# Side-chain swaps in a minibinder against a DUF86 domain-containing protein

A tyrosine in the first turn of a helix marks the binding site on this DUF86 domain-containing protein. It lies between a methionine-bearing loop and the target's C-terminal helix, and an 88-residue minibinder covers this surface with its helices 1 and 3. All structures here are modeled, and every binding outcome is predicted from them rather than measured.

Target sequence: MKKRGYLIDILQTCELIVKHTQNISFDAFMKNQEKQAAIIYWIECNKMTGMRDVLIHNYADVDYHIVWKVATVDIPDLMEQIKQVLNDEFKH

Starting binder: SMEARIKKLFDQAIEAVKKLRNPNIKGSEVDEVEKAVKKHKKTAEEYFEEVKGYDGDERKFFEDLLNLVNELLEIAEERIERWRKENA

Folding the sequences together gives this model.
């Protein structure tokens, strides 16, 4: 097991989600099926972003407003928490 | 729910690590954080046993969350050890 592998995996998916949402609008997100699929996939890979069952159980009725909120609010908050924990780890 | 319980434990582990970020933390505060970390480790061990009652993907999901908690608790333990060596 790599040291801090679970935390690093969480941070990596957070960074991907932020990178792919930070400069787009919700309207642009709704028109881009490829970005929708990628964001959902990264949210599902991230163990901390909520119950996977909410997104998958309702696959035919995915609520993209919830996906967008998770990606643009919850994920940046989680990313900041993990960065703070890991940054002090490597300063010395 | 088990998910909610584990996520609460994650938040508690985060809080312990954040308290140890204070460069002027007092020894009494380090003692309190160390006691909390020991309690959280015991709780995580109990949750690892409880999740054995789940099967398949659900058990794996909970175990991954608990491993995240353990990584945070290890960071806290390492910071406490470093603090004590520097302030011995």
């Amino acid at each position: 097991m790599k040291k801090r592998g679970y935390l690093i995996d969480i941070l990596q998916t957070c960074e991907l989600i932020v990178k792919h949402t930070q400069n787009i609008s919700f309207d642009a997100f709704m028109k881009n099926q490829e970005k929708q699929a990628a964001i959902i996939y990264w949210i599902e890979c991230n163990k901390m972003t909520g119950m996977r069952d909410v997104l998958i159980h309702n696959y035919a009725d995915v609520d993209y407003h919830i996906v967008w909120k998770v990606a643009t609010v919850d994920i940046p908050d989680l990313m900041e928490q993990i960065k703070q924990v890991l940054n002090d780890e490597f300063k010395h | 729910s088990m998910e909610a319980r584990i996520k609460k434990l994650f938040d508690q582990a985060i809080e312990a690590v954040k308290k140890l970020r204070n460069p002027n933390i007092k020894g009494s505060e380090v003692d309190e954080v160390e006691k909390a970390v020991k309690k959280h480790k015991k709780t995580a061990e109990e949750y690892f046993e409880e999740v054995k009652g789940y099967d398949g993907d659900e058990r794996k999901f909970f175990e991954d969350l608990l491993n995240l908690v353990n990584e945070l608790l290890e960071i806290a333990e390492e910071r406490i050890e470093r603090w004590r060596k520097e302030n011995a």

Each step swaps one or two binder residues in the parent, meaning the best design so far.

Step 1. D64T+E71M replaces binder Asp64, which touches target Tyr6 and forms a salt bridge with Lys47, and binder Glu71, which hydrogen-bonds to the backbone of target Gly5, Tyr6 and Leu7. In the model, the pair seems highly unfavorable to binding. No reliable complex emerges, possibly because threonine lacks the charge and methionine cannot cap the exposed backbone amides at the start of the target helix.

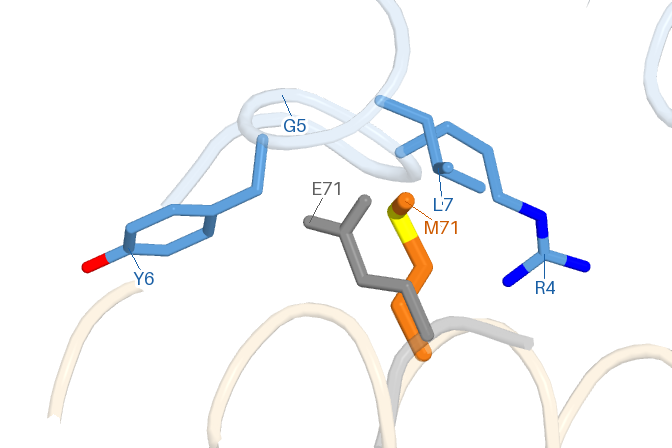
E71M overlaid on the parent's pose, with the old side chain gray, the new one orange, and target Arg4, Gly5, Tyr6 and Leu7 blue. Dashes in these pictures mark polar contacts in a single prediction; the text counts only contacts that most of the models share.

Step 2. I75Q puts an amide where the binder's isoleucine rests against target Arg4. The variant's predicted engagement with the target fades sharply. Its placement becomes uncertain, which suggests that a polar group is a poor partner for the nonpolar stem of this arginine.

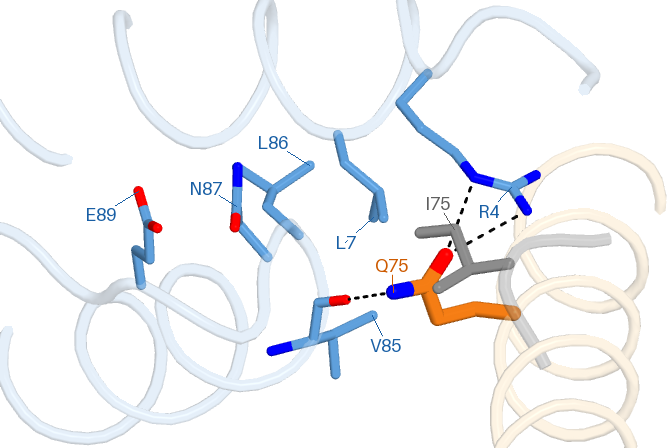
I75Q among target Arg4, Leu7, Val85 and Glu89.

Step 3. Consider E3P+N67I, where binder Glu3 grazes target Gly50 and Met51, and binder Asn67 hydrogen-bonds to target Tyr6. The pair is predicted to hurt binding badly, leaving no dependable pose. Proline may disturb the start of helix 1, and isoleucine cannot keep the hydrogen bond, but these effects are not separated.

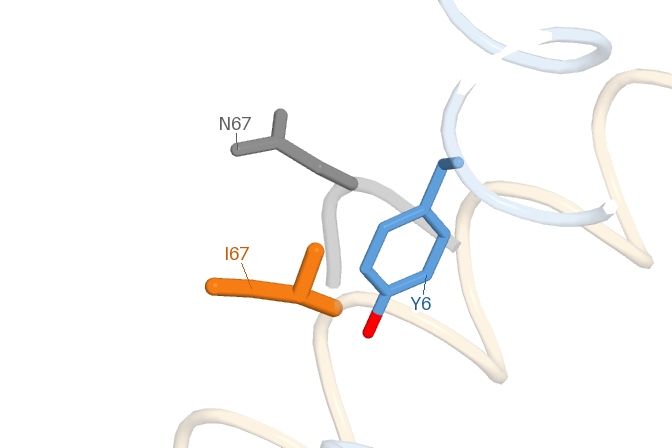
N67I beside target Tyr6.

Step 4. V17I+L68F enlarges binder Val17, which meets target Val85, and binder Leu68, which sits among target Tyr6, Leu7, Ile10 and Met48. The binder bearing both is computed to underperform the parent by far. It cannot be placed with confidence, perhaps because one or both larger side chains crowd a closely fitted surface.

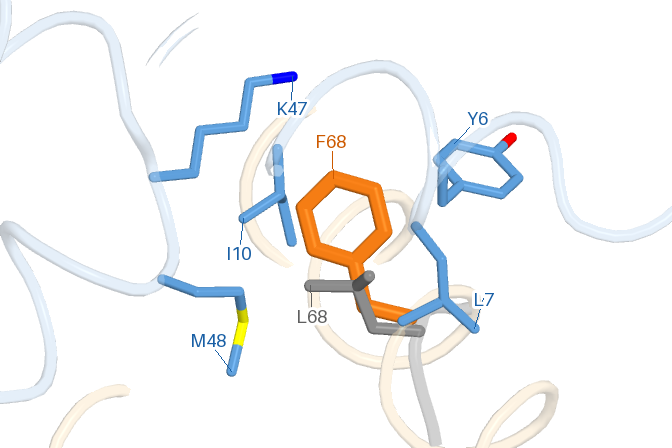
L68F among target Tyr6, Leu7, Ile10, Lys47 and Met48.

Step 5. E3H changes only binder Glu3, at the fringe of target Gly50 and Met51. Compared with the parent, the variant shows a large loss of predicted affinity. No trustworthy pose results, and the glutamate's faint contacts do not explain so large an effect.

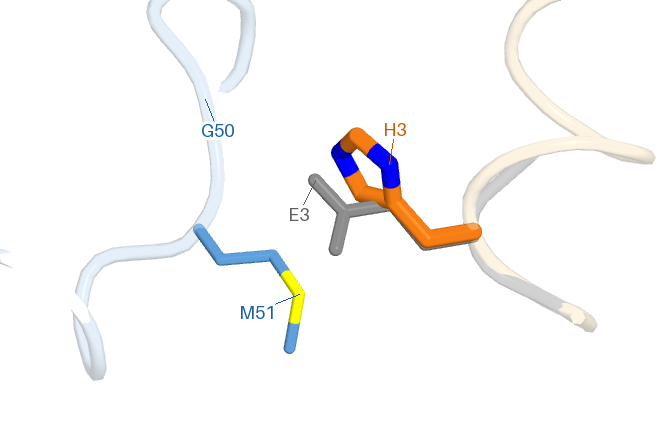
E3H overlaid on the parent's pose, near target Gly50 and Met51.

Step 6. N67W+L72F puts aromatic rings at binder Asn67, the partner of target Tyr6, and binder Leu72, which lies against target Leu7 and Val85. In the parent, these swaps appear strongly unfavorable to modeled binding. The docking is unresolved, and either added bulk or loss of the asparagine's hydrogen bond could be responsible.

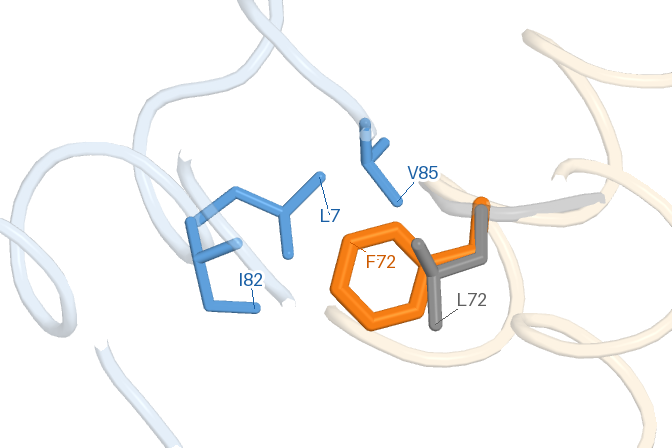
L72F overlaid on the parent's pose, with target Leu7, Ile82 and Val85.

Step 7. E71S shortens the binder glutamate that lies along target Arg4, Tyr6 and Leu7 and bonds to the backbone there. Computed engagement falls steeply, with no convincing complex. Serine is probably too short to cap the target helix and, like methionine in step 1, lacks a negative charge to complement the helix's positive end.

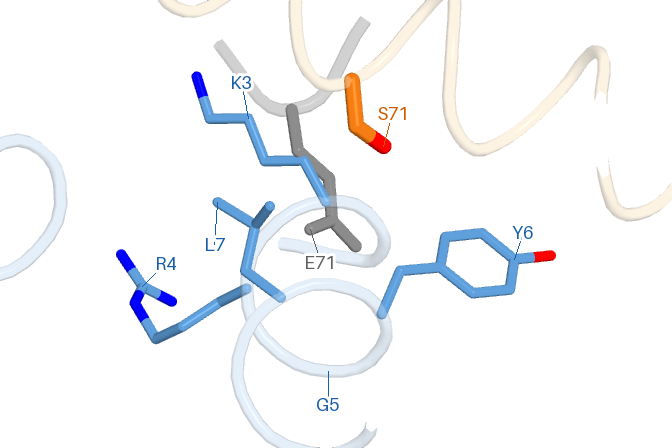
E71S beside target residues Lys3 through Leu7.

Step 8. Take K7W+R79H, where binder Lys7 leans on target Met48 and binder Arg79 hydrogen-bonds to the backbone of target Val85. The pair hurts predicted binding. The tryptophan reaches target Met48 and Arg52, but the histidine, apparently too short for the backbone bond, only brushes target Asp88. Binder Leu65 also loses target Lys47, and binder Glu74 loses its salt bridge to target Arg4.

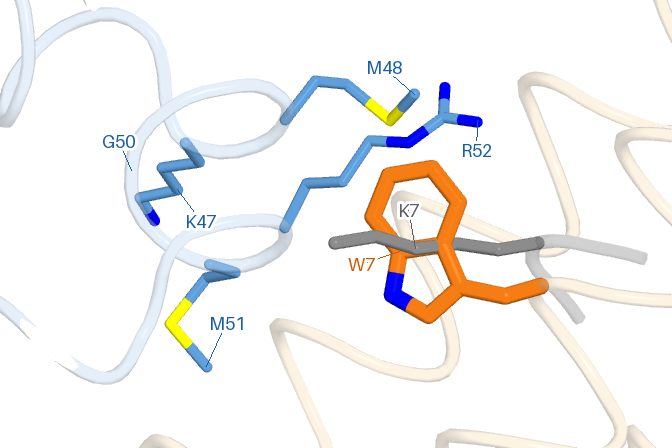
K7W with target Lys47, Met48, Met51 and Arg52.

Step 9. E3H+F62M combines the histidine swap near target Gly50 and Met51 with a change at binder Phe62, which has no persistent target contact. This binder is predicted to fall far short of the parent. Its pose is indeterminate, and E3H alone could account for that, as step 5 indicates.

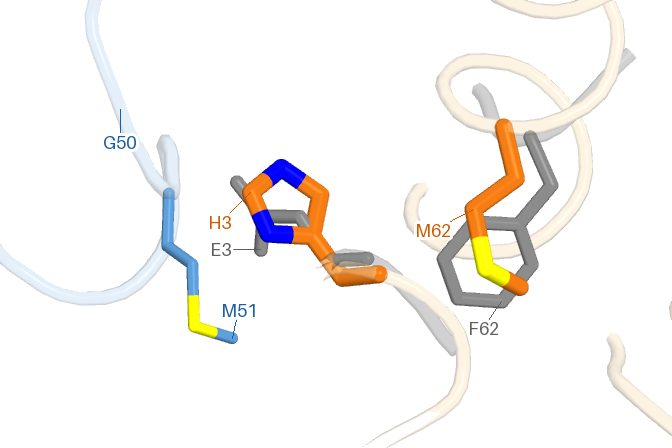
E3H+F62M overlaid on the parent's pose, with target Gly50 and Met51.

Step 10. K18E+E78L alters binder Lys18, which skims target Gln84, and binder Glu78, which forms salt bridges with target Lys3 and Arg4 while lying near Glu89. Relative to the parent, expected affinity drops greatly, and no clear binding mode remains. The lost salt bridges may outweigh any relief of repulsion from target Glu89, though the charge reversal at binder position 18 could also contribute.

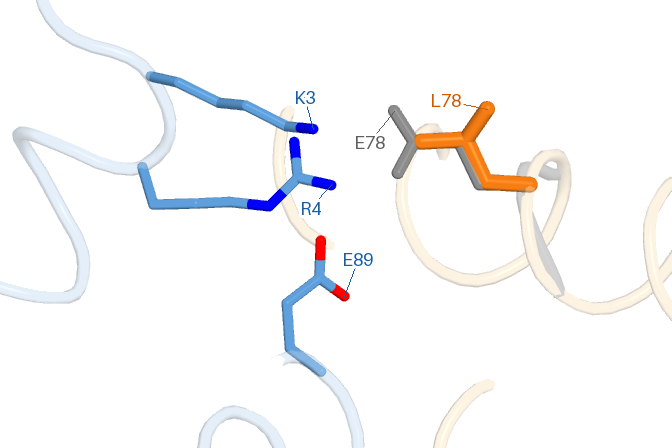
E78L overlaid on the parent's pose, with target Lys3, Arg4 and Glu89.

Step 11. K7M+L65N replaces binder residues that rest on target Met48 and Lys47, respectively. The pair seems inconsequential for predicted binding, and the parent is retained. Both contacts persist, which may explain the tolerance, while the methionine adds target Arg52 and the asparagine adds target Met51.

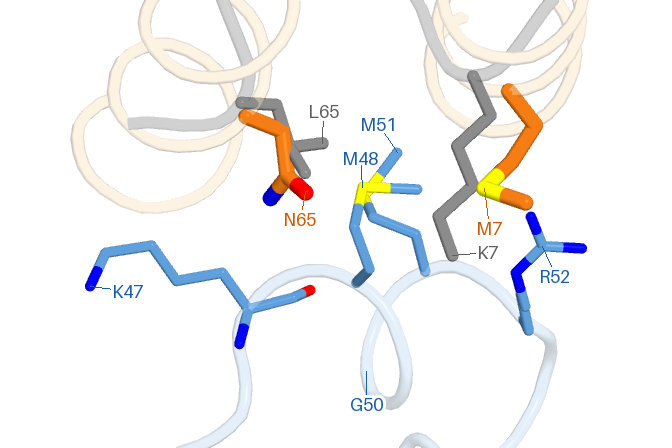
K7M+L65N with target Lys47, Met48, Met51 and Arg52.

Step 12. F10L+D64I changes binder Phe10, which lies against target Met48 and Ile82, and binder Asp64, the charged partner of target Lys47. Modeled engagement weakens drastically, and the binder finds no assured position. A smaller hydrophobic contact and a missing salt bridge are both plausible causes.

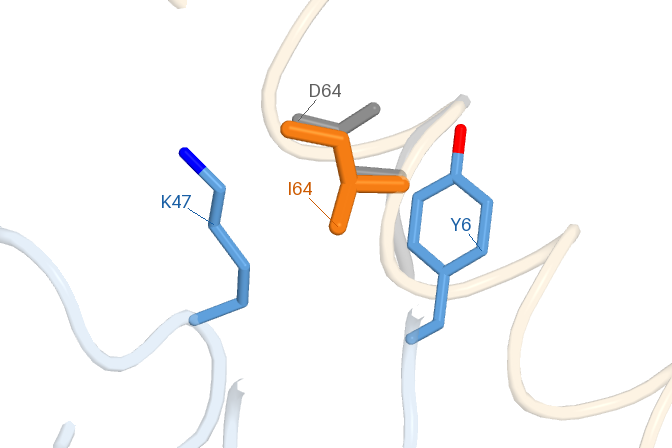
D64I overlaid on the parent's pose, with target Tyr6 and Lys47.

Step 13. Consider E3Q, which keeps the shape of the binder glutamate bordering target Gly50 and Met51 but removes its charge. It is predicted to hurt binding severely, with no reliable pose. Alongside the histidine result, this suggests that the carboxylate matters, although the parent's contacts do not show why.

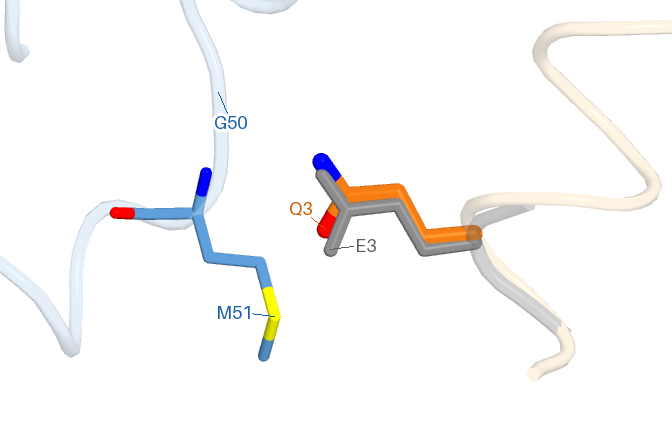
E3Q overlaid on the parent's pose, near target Gly50 and Met51.

Step 14. L65Q places an amide where the binder's leucine touches target Lys47. The binder bearing it is predicted to outperform the parent and becomes the new parent. The glutamine hydrogen-bonds to the backbone of target Lys47 and contacts Met48. Binder Phe61 gains target Arg52, and binder Glu3 now lies near the like-charged target Asp53. Glutamine probably reaches a loop backbone group that leucine cannot bond to and that the shorter asparagine of step 11 does not engage.

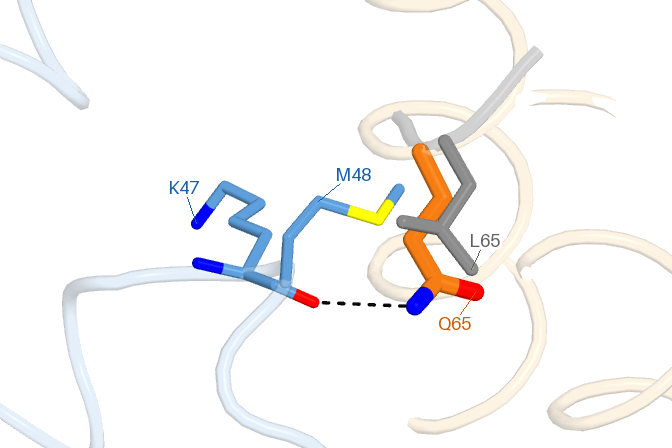
L65Q beside target Lys47 and Met48.

Step 15. F10Y adds a hydroxyl to the binder ring that now sits against target Met48 and Leu78. Compared with the parent, the variant shows a large loss of computed affinity. No credible complex forms, perhaps because this nonpolar patch offers the hydroxyl neither room nor a partner.

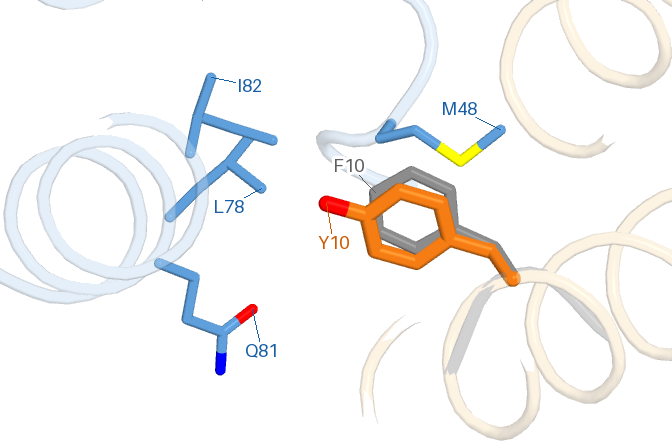
F10Y overlaid on the parent's pose, with target Met48, Leu78, Gln81 and Ile82.

Step 16. E3K+F61A reverses the binder charge near target Asp53 and removes the ring lying on target Lys47 and Arg52. The combination seems unfavorable to predicted binding. The lysine only grazes target Gly50 and Met51, and the alanine makes no lasting contact. Binder Ile6 and Gln65 gain target Met51, but Gln65 leaves target Met48 and binder Arg21 loses its salt bridge to target Asp88. The losses presumably outweigh the gains.

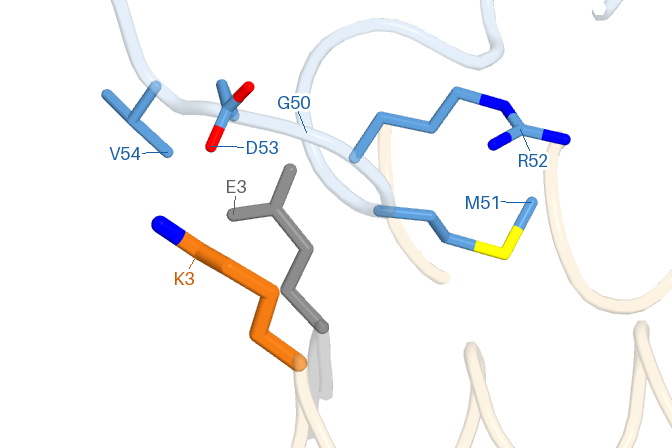
E3K beside target residues Gly50 through Val54.

Step 17. I14L+D57E changes binder Ile14, in marginal contact with target Gln81 and Val85, and binder Asp57, just within reach of target Arg52. Predicted engagement intensifies, and this variant becomes the parent. The leucine settles against target Gln81, while the new glutamate remains peripheral. Binder Glu3 gains hydrogen bonds to the backbone of target Met51, Arg52 and Asp53, although binder Arg21 no longer rests on target Asp88. The binder may seat better overall, but neither swap can be credited alone.

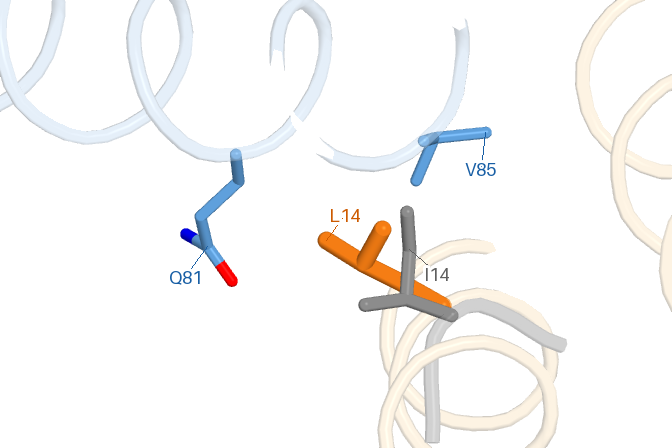
I14L with target Gln81 and Val85.

Step 18. Take E58K+I75L, where binder Glu58 forms a salt bridge with target Arg52 and binder Ile75 spans target Arg4 and Val85. The pair greatly hurts modeled binding. The lysine merely brushes target Asp53, and the leucine keeps only target Arg4. Binder Ser1 loses its bond to target Asp53, and binder Glu3 its contact with target Gly50 and backbone bond to Met51. Repulsion from target Arg52 and a poorer fit at Val85 may both contribute.

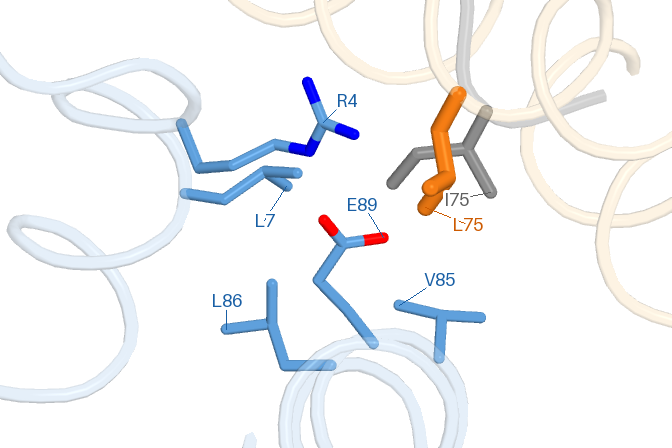
I75L among target Arg4, Leu7, Val85 and Leu86.

Step 19. L68F+I75W enlarges binder Leu68, enclosed by target Tyr6, Leu7, Ile10, Lys47 and Met48, and binder Ile75, between target Arg4 and Val85. This binder is expected to underperform the parent. The phenylalanine loses target Leu7, while the tryptophan trades target Arg4 for Asp88 and bonds to the Val85 backbone. Binder Val17, Leu72 and Arg79 all lose their hold on target Val85, suggesting that the added bulk displaces neighboring contacts.

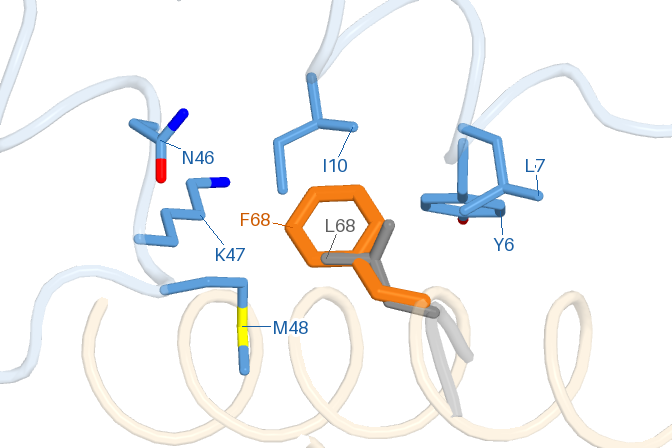
L68F with target Tyr6, Leu7, Ile10, Asn46, Lys47 and Met48.

The best design overall is that of step 17, which carries I14L+D57E+L65Q. It is predicted to bind far better than the starting binder, and its interface is modeled with confidence.

Final binder: SMEARIKKLFDQALEAVKKLRNPNIKGSEVDEVEKAVKKHKKTAEEYFEEVKGYDGEERKFFEDQLNLVNELLEIAEERIERWRKENA

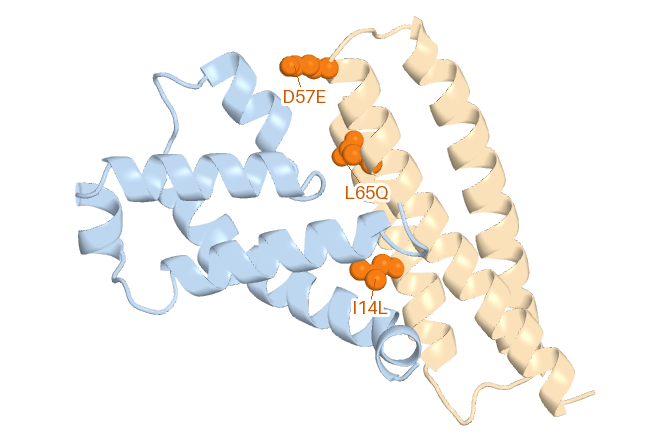
The final complex, with the target pale blue, the binder pale orange and the side chains that differ from the start as orange spheres.

Against this target, the predictions favor a closely fitted nonpolar center: binder Leu68 among target Tyr6, Leu7, Ile10 and Met48, binder Phe10 on target Met48 and Leu78, and binder Val17, Leu72 and Ile75 around target Val85. Binder Leu14, against target Gln81, is favored together with binder Glu57.

Around that center, they favor polar side chains that reach exposed target backbone. Single swaps support binder Glu71 at the start of the target's Tyr6 helix, binder Gln65 at target Lys47, and binder Glu3 at target Met51 through Asp53. Paired swaps give less direct support for acids at binder positions 58, 64 and 78, facing target Arg52, Lys47 and the Lys3 and Arg4 pair, respectively, and for keeping binder Phe61, Asn67 and Arg79.

The predictions argue against adding polar groups at binder positions 10 and 75 and against removing the glutamates at 3 and 71. Aromatic bulk at 67, 68, 72 and 75 also looks unfavorable, although it appears only in combined swaps.